The target is a YpoC-like domain-containing protein from Paraliobacillus, and the sequence shown may be just one domain of it. The site is a helical surface where nonpolar side chains lie among charged and polar ones. The binder is an antibody Fv, with its heavy and light chains each numbered sequentially. All structures and outcomes here come from modelling and evaluating interfaces by computer, and none is measured.

Target sequence: MQTDGKMLIEDWKKQSAIIAELFHQKAYQEARVPMEKYTKQFIHTLFILNKKEWLEGEDFLDNIQTFKYKPLNIKERIQYVIEYPHQYHCFIQLNELYKEVEKIYARAEILEKK

Starting design: VH: QVQLVQSGAEVKKPGSSVKVSCKASGGIFSDLQISWVRQAPGQGLEWMGWILVRFSVTNYAQKFQGRVIITADESSNTAYMELNSLKSEDTAVYYCAKHLLIVDSEGRLLLLNVLDIWGQGTMVTVSS VL: DIVLTQTPLSLPVSLGDQASISCRSSQSLLDDNGNNELHWYLQKPGQSPKLLIYKASNRASGVPDRFSGSGSGTDFTLKISRVEAEDLGVYFCSQGANGSPLTFGAGTKLELK

The two are predicted to dock like this:
């Protein structure tokens, strides 16, 4: 689909309040499941944005550092979220990554029209 | 509108297990959070646990931890509660109930800790 | 666990009376957003519970305006301005406070004198 990356971002926006509620209820281990799901989904959005393919399970860290369209400090930030998906500050980080990539999608769409 | 329909009454012997089904219709099953609540004869309501269907994430009351298993099958829109090592004290009506879901103007899903739609209940009798 | 204490346990009424049921919580139910996580259900004989009031004062869909909820923190009240026959049954309060298992009050039976 032409807009697969944007649809993945919209899915995060729809579901993020439920995940925040898991942390608020102190269901930290339960939060790992959606956190891991949406971390993989974020990586997909980044590859789609840069017109690259990623198969889940493949190494990606060297690739994303070379991408034209990416959040600042993406390698360290995504590694942190991957390592600690049960911690609330990693939910905050993932949410910021999604907000940043949404803005980058909008900017990239404008630039590529020209 | 979501509707919840439960499986029929069961008579069980002590030491056995029971698995009660709760079929949902209307709405989107993946968006549901479903709790199980029981009511012993002449007594009040006791929360057992919930499942957040989309992620298959469960949370159990400490009293039932280790004896209860709550699952959901998205292909049949059905949630299940299995209670193991039954005792006569487990004789009760078992309800499934969904958590109140609010969809805001931006499309965000908010699940509240309040039960707005209940199944009809399933009587489970444990006797020797 | 948060304990909810309902009073009275039995409330005899005549049709048309005003009824008032109290629920007291062992801990404050006021959350960080200013919401009271206290809810009310009615269970008619032979039926499953039905939601009446959520977050202390909000009527659920289809609930008549003769039902009202009030209170904050630890003390909550359900009022019925004019009791009708369809209102008879057992009323339960319930709490949904964050980080706690859901719990219910013991119930108040609203019955005819």
């Amino acid at each position: 689909m032409q807009t697969d990356g944007k649809m993945l971002i919209e899915d995060w926006k729809k579901q993020s309040a439920i995940i925040a509620e898991l942390f608020h209820q102190k269901a930290y281990q339960e939060a790992r499941v959606p956190m891991e799901k949406y971390t993989k989904q974020f990586i997909h959005t980044l590859f789609i944005l840069n017109k690259k393919e990623w198969l889940e399970g493949e190494d990606f860290l060297d690739n994303i550092q070379t991408f034209k369209y990416k959040p600042l400090n993406i390698k360290e930030r995504i590694q942190y979220v991957i390592e600690y998906p049960h911690q609330y500050h990693c939910f905050i980080q993932l949410n910021e990554l999604y907000k940043e990539v949404e803005k980058i999608y909008a900017r990239a769409e404008i630039l590529e029209k020209k | 509108q979501v509707q919840l329909v439960q499986s029929g009454a069961e008579v069980k012997k002590p030491g056995s297990s029971v698995k009660v089904s709760c079929k949902a219709s209307g709405g989107i099953f993946s968006d549901l959070q479903i709790s199980w609540v029981r009511q012993a004869p002449g007594q009040g309501l006791e929360w057992m646990g919930w499942i957040l269907v989309r992620f298959s994430v469960t949370n159990y009351a400490q009293k039932f931890q280790g004896r209860v298993i709550i699952t959901a099958d998205e292909s049949s829109n059905t949630a299940y509660m299995e209670l193991n090592s039954l005792k006569s004290e487990d004789t009760a009506v078992y309800y499934c109930a969904k958590h109140l879901l609010i969809v805001d103007s931006e499309g965000r899903l908010l699940l509240l800790n309040v039960l707005d739609i209940w199944g009809q209940g399933t009587m489970v009798t444990v006797s020797s | 666990d948060i304990v909810l204490t309902q009073t009275p346990l039995s409330l005899p009424v005549s049709l048309g009376d005003q009824a008032s049921i109290s629920c007291r919580s062992s801990q404050s139910l006021l959350d960080d957003n200013g919401n009271n996580e206290l809810h009310w259900y009615l269970q008619k004989p032979g039926q499953s519970p039905k939601l009446l009031i959520y977050k202390a004062s909000n009527r659920a869909s289809g609930v008549p305006d003769r039902f009202s909820g009030s209170g904050s923190g630890t003390d909550f009240t359900l009022k019925i301005s004019r009791v009708e026959a369809e209102d008879l049954g057992v009323y339960f309060c319930s709490q949904g406070a964050n980080g706690s298992p859901l719990t219910f009050g013991a119930g108040t039976k609203l019955e005819l004198k």

At the start, heavy CDR-H2 covers much of the site: L52 rests on target I18 and L22, R54 on Q15, F55 on P34, K37 and Y38, and V57 on E30 and V33. In CDR-H3, heavy L109 and L111 both meet target I18, and L109 forms a backbone-to-backbone hydrogen bond with target K14. Light N98, in CDR-L3, hydrogen-bonds to target H24.

Trial 1 is light D32Q, in CDR-L1, where the aspartate only grazes target H24. The variant is predicted to bind better and becomes the working design. The glutamine has no lasting contact with the target, and light N98 loses its hydrogen bond to H24, so the contacts do not explain the gain. Removing a negative charge in the neighborhood of target E21 might help.

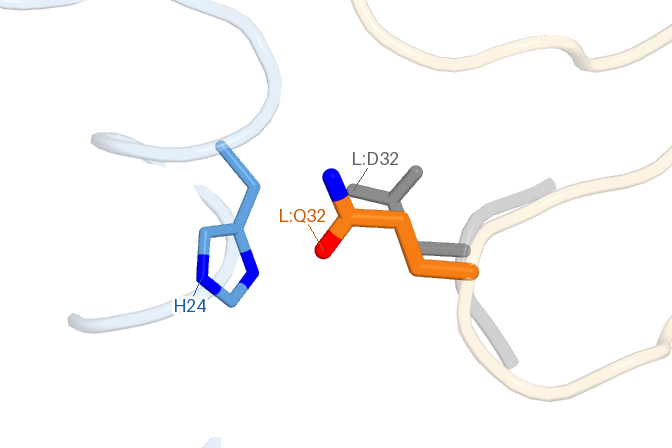
Light D32Q beside target H24, with the old side chain in gray, the new one in orange and target residues in blue. Only one of the repeated predictions is pictured each time, with dashes for its possible hydrogen bonds; the text counts only contacts that most of the models share.

Trial 2 makes heavy F55L, replacing the ring that lies against target P34, K37 and Y38. By the model, this design is far less likely to bind, and the edit is dropped. No reliable pose emerges. Leucine keeps the hydrophobic character, but probably cannot match a broad, flat ring in covering a proline, a tyrosine and the hydrocarbon stem of a lysine.

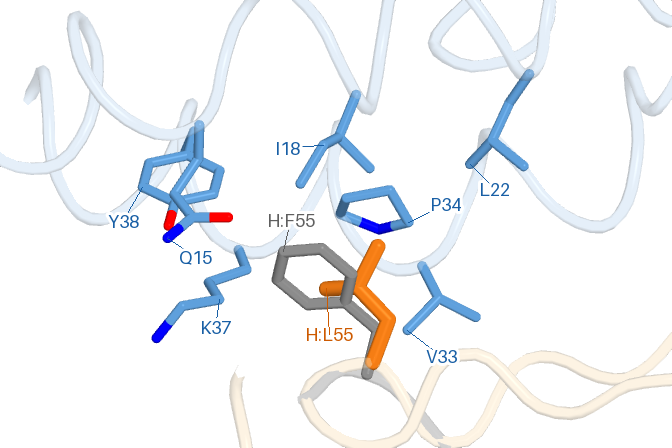
Heavy F55L, overlaid on the earlier design's pose, with target residues including P34, K37 and Y38.

Trial 3 combines heavy Q33L+R54K+L109D. Q33, in CDR-H1, has no regular target partner, R54 leans on target Q15, and L109 touches target K14 and I18 while bonding to the K14 backbone. The calculation strongly disfavors the set, which is discarded. The model cannot place the variant with confidence. Aspartate may be costly next to nonpolar I18, and lysine lacks arginine's flat guanidinium group, but no single edit can be blamed.

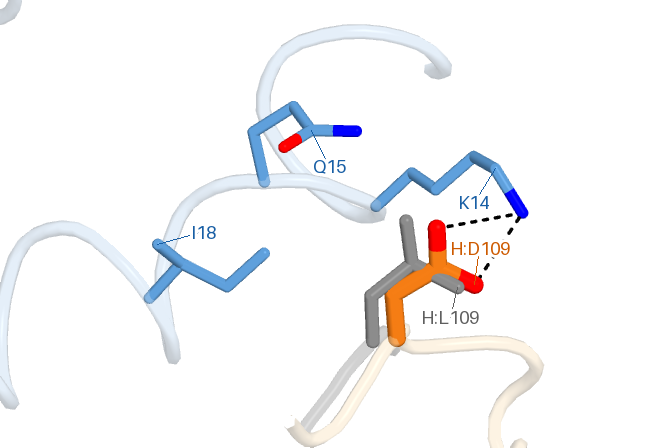
Heavy L109D with target K14, Q15 and I18.

Trial 4 tries heavy F55Y, adding a hydroxyl to the ring that covers target P34, K37 and Y38. Predicted binding is about the same, so the working design keeps phenylalanine. Tyrosine preserves that packing and adds hydrogen bonds to target Q15 and Y38. These may only repay the cost of taking the polar groups out of water. Set beside the leucine result, this suggests that the aromatic ring is what matters.

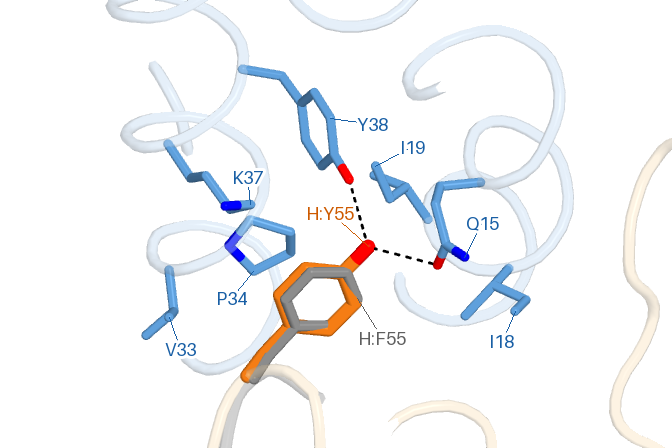
Heavy F55Y among target residues including Q15, P34, K37 and Y38.

In trial 5 the edit is heavy L110I, at a CDR-H3 position that brushes target A17. The design is predicted to bind more tightly, and isoleucine is carried forward. Its contact with A17 is just as faint, so the interface offers no direct explanation. Isoleucine branches closer to the backbone and may steady the loop in a useful shape.

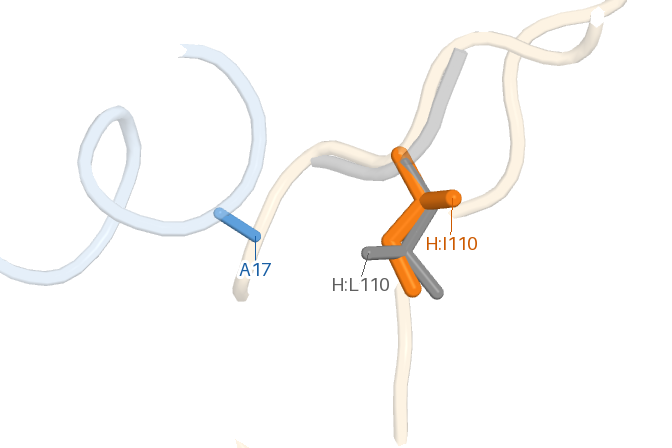
Heavy L110I next to target A17.

Trial 6 brings heavy D31T+T58Y+N59P. D31, in CDR-H1, skims target Q15, while T58 and N59, in CDR-H2, barely reach target E30. The variant is predicted to bind far worse and is set aside. It has no dependable pose to inspect. Proline restricts the backbone and removes an amide hydrogen, which could distort the strand leading out of CDR-H2, though either of the other edits may contribute.

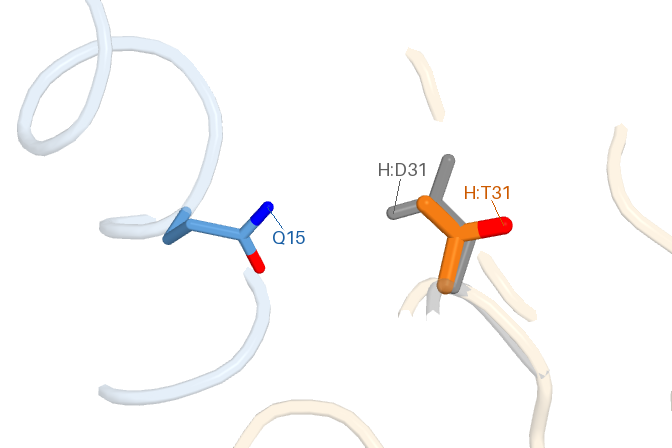
Heavy D31T, superimposed on the earlier design's pose, near target Q15.

Trial 7 tests heavy L111N, where the leucine packs against target I18. Weaker binding is predicted, and leucine stays. The asparagine hardly reaches I18. An isoleucine side chain offers an amide no hydrogen-bonding partner, so the edit probably gives up hydrophobic contact for nothing in return.

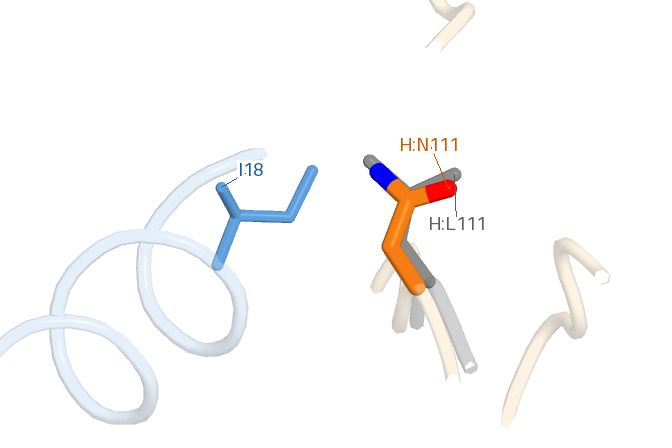
Heavy L111N beside target I18.

Trial 8 joins heavy L52I+G107T with light N98L. Heavy L52 sits on target I18 and L22, heavy G107 in CDR-H3 grazes target K14, and light N98 by now rests on target Q25. The calculation disfavors the combination, and none of it is kept. Light L98 packs against both H24 and Q25, and heavy T107 remains marginal at K14. Heavy I52, however, only skims I18 and L22, and heavy L109 loses its packing on I18. Thinner coverage of this nonpolar patch plausibly outweighs the added light-chain contact, although the edits are not tested separately.

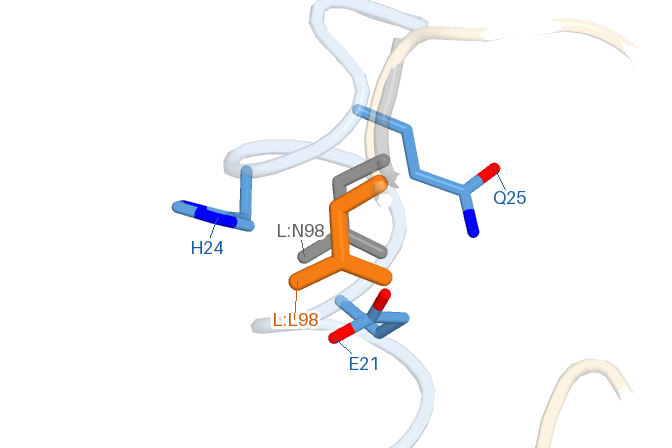
Light N98L with target E21, H24 and Q25.

Trial 9 is heavy T58H, at a position on the fringe of target E30. The model finds the design about as likely to bind as before, and threonine is retained. Histidine is similarly peripheral, while heavy N113 gains a hydrogen bond to target Q25 with no evident benefit. Position 58 seems able to take a larger ring, so size there is a less likely explanation for trial 6.

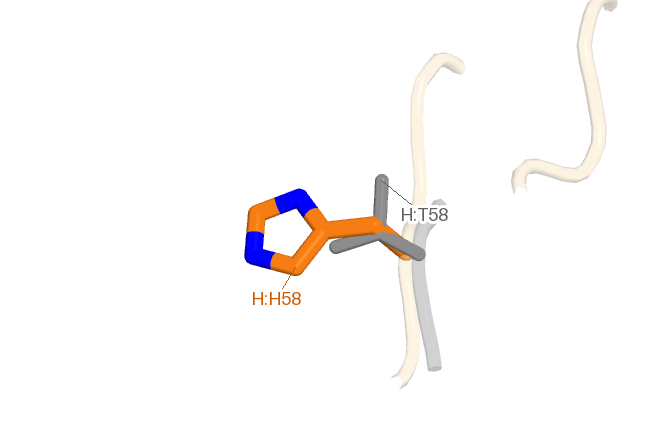
Heavy T58H, with no target residue near enough to be drawn.

Trial 10 pairs heavy L109N with light A97S+G99R. Heavy L109 has the backbone bond to target K14 and packs on K14 and I18. In CDR-L3, light A97 makes no consistent target contact and light G99 just brushes target Q25. This design is more likely to bind, by the model, and all three edits enter the working design.

Heavy N109 keeps the backbone bond but gives up the packing, and neither new light residue settles against the target. Elsewhere, heavy W50 in CDR-H2 now packs on target L22. A small shift of the Fv that brings the tryptophan onto this leucine could account for the gain, but the credit belongs to the group. Position 109 apparently can do without a hydrophobic side chain, at least in this company.

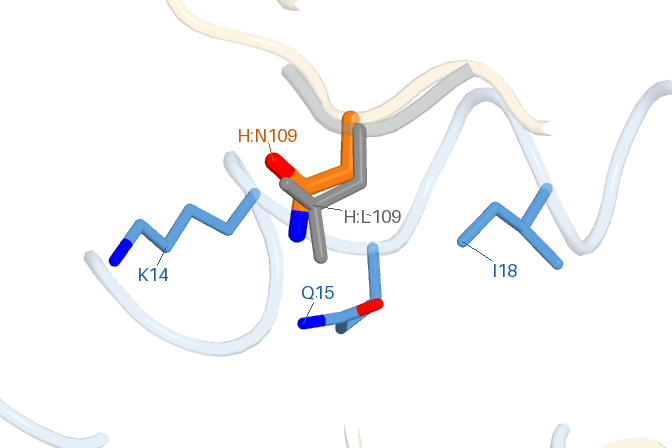
Heavy L109N alongside target K14, Q15 and I18.

Trial 11 combines heavy F55L+V57L with light N98S. Heavy F55 covers target P34, K37 and Y38, heavy V57 lies on target E30 and V33, and light N98 meets target Q25. Binding is predicted to be much weaker, so the working design stands.

Heavy L55 still touches P34 and Y38 but misses K37. Heavy L57 leaves E30 and V33 for L22, which heavy W50 no longer covers, and light S98 stays on Q25. A new salt bridge from heavy R54 to target D11 and packing of heavy N109 on K14 do not compensate. Losing the ring is a likely cause, given trial 2, and the longer residue at 57 may also crowd out the tryptophan.

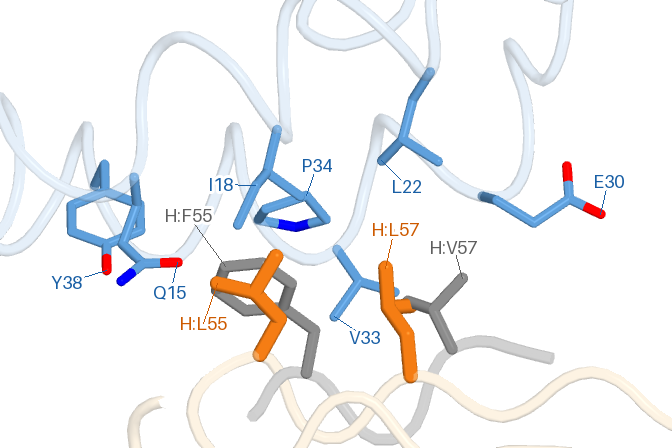
Heavy F55L+V57L with target residues including L22, E30, V33, P34 and Y38.

Trial 12 makes heavy N109P with light N98D+P101E. Heavy N109 holds the backbone bond to target K14, light N98 packs on target Q25, and light P101 in CDR-L3 has no stable target contact. The set is heavily disfavored by the calculation and is left behind. The model settles on no trustworthy pose. Proline cannot donate a backbone hydrogen bond and may bend the loop away from K14. The new light-chain acids could also be unwelcome near target E21, and these effects cannot be separated.

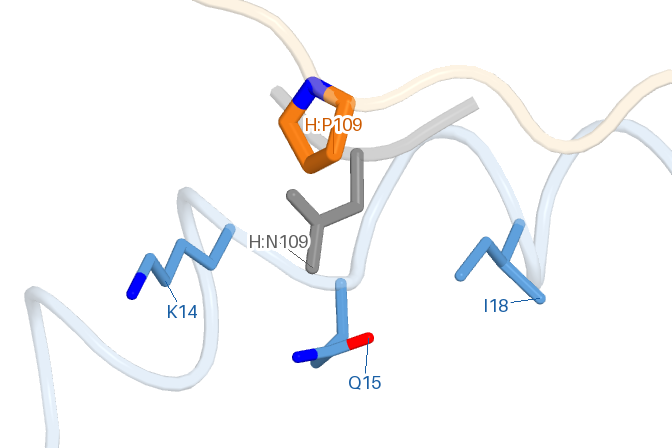
Heavy N109P, placed on the earlier design's pose, with target K14, Q15 and I18.

Trial 13 changes one CDR-H3 residue, heavy R108N, where the arginine lies against target A17. The prediction is for far worse binding, and arginine remains. With no convincing pose for the variant, the reason is uncertain. Asparagine may be too short to cover the alanine as arginine's long stem does, and the positive charge may matter as well.

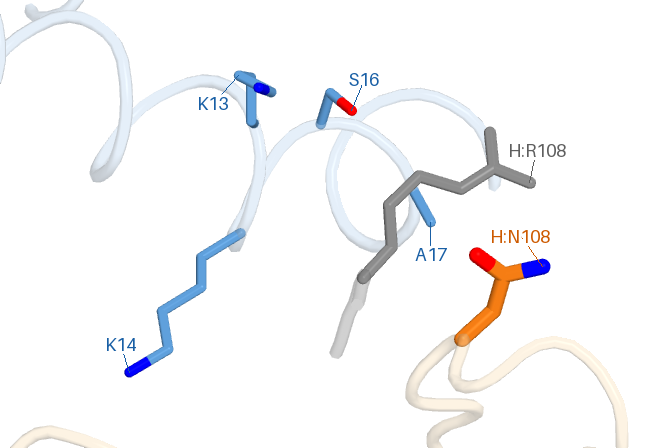
Heavy R108N, overlaid on the earlier design's pose, near target K13, K14, S16 and A17.

Trial 14 is heavy L111R, again replacing the leucine on target I18. The model rates the variant much less likely to bind, and it is not adopted. Arginine still packs on I18, and heavy N109 picks up packing on K14, so lost contact is not the explanation. More likely, a charged group is costly to hold against this nonpolar spot. Together with L111N, the result points to a need for a hydrophobic side chain.

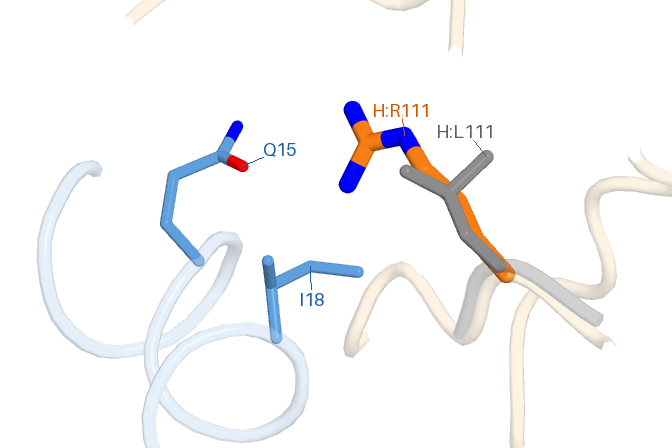
Heavy L111R with target Q15 and I18.

Trial 15 makes heavy N113D, at a CDR-H3 residue that lightly touches target Q25. The design is predicted to bind worse, and asparagine is kept. Aspartate has no persistent target contact, and heavy W50 comes off target L22. Since the two side chains are nearly the same shape, the added charge or the lost hydrogen-bond donor probably unsettles the local fit.

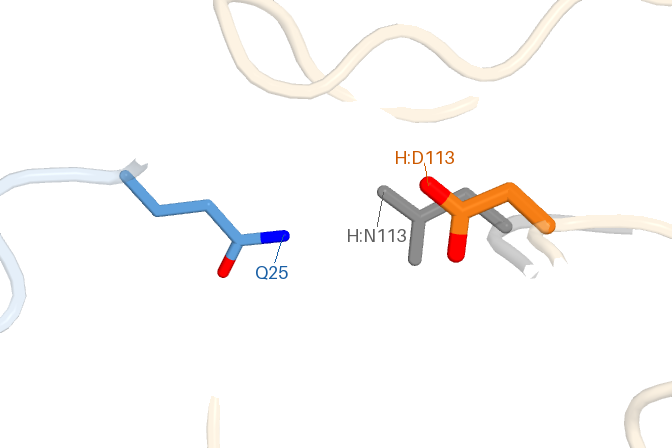
Heavy N113D near target Q25.

The best design overall is the one from trial 10, carrying heavy L109N+L110I and light D32Q+A97S+G99R. It is predicted to bind far better than the start, and its modelled interface is confident.

Final design: VH: QVQLVQSGAEVKKPGSSVKVSCKASGGIFSDLQISWVRQAPGQGLEWMGWILVRFSVTNYAQKFQGRVIITADESSNTAYMELNSLKSEDTAVYYCAKHLLIVDSEGRNILLNVLDIWGQGTMVTVSS VL: DIVLTQTPLSLPVSLGDQASISCRSSQSLLDQNGNNELHWYLQKPGQSPKLLIYKASNRASGVPDRFSGSGSGTDFTLKISRVEAEDLGVYFCSQGSNRSPLTFGAGTKLELK

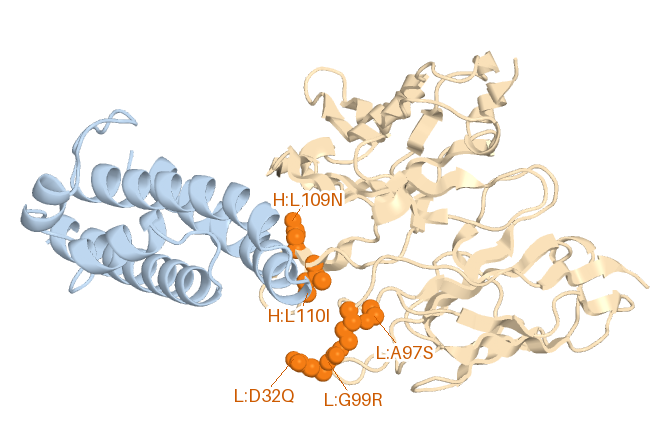
The whole final complex, with the target in pale blue, the binder in pale orange and side chains that differ from the start as orange spheres.

For this target, the predictions favor an interface carried mainly by CDR-H2 and CDR-H3. Heavy 55 needs an aromatic ring, phenylalanine or tyrosine, over target P34, K37 and Y38. Target I18 and L22 call for nonpolar cover, supplied by heavy L111, L52 and W50. Heavy R108 is favored on target A17, with isoleucine preferred to leucine at heavy 110. Heavy 109 keeps a backbone bond to target K14, whether it is leucine or asparagine. Heavy R54 on target Q15, heavy V57 on E30 and V33, and light N98 on Q25 complete the interface, though they are never edited alone.

The calculations argue against leucine at heavy 55, polar or charged residues at heavy 111, asparagine at heavy 108, and aspartate at heavy 113 or light 32. Prolines at heavy 59 and 109 are suspect, but only from combined edits. Extra hydrogen bonds or a salt bridge are no guarantee of better predicted binding here, and preserving the aromatic and hydrophobic packing appears to count for more.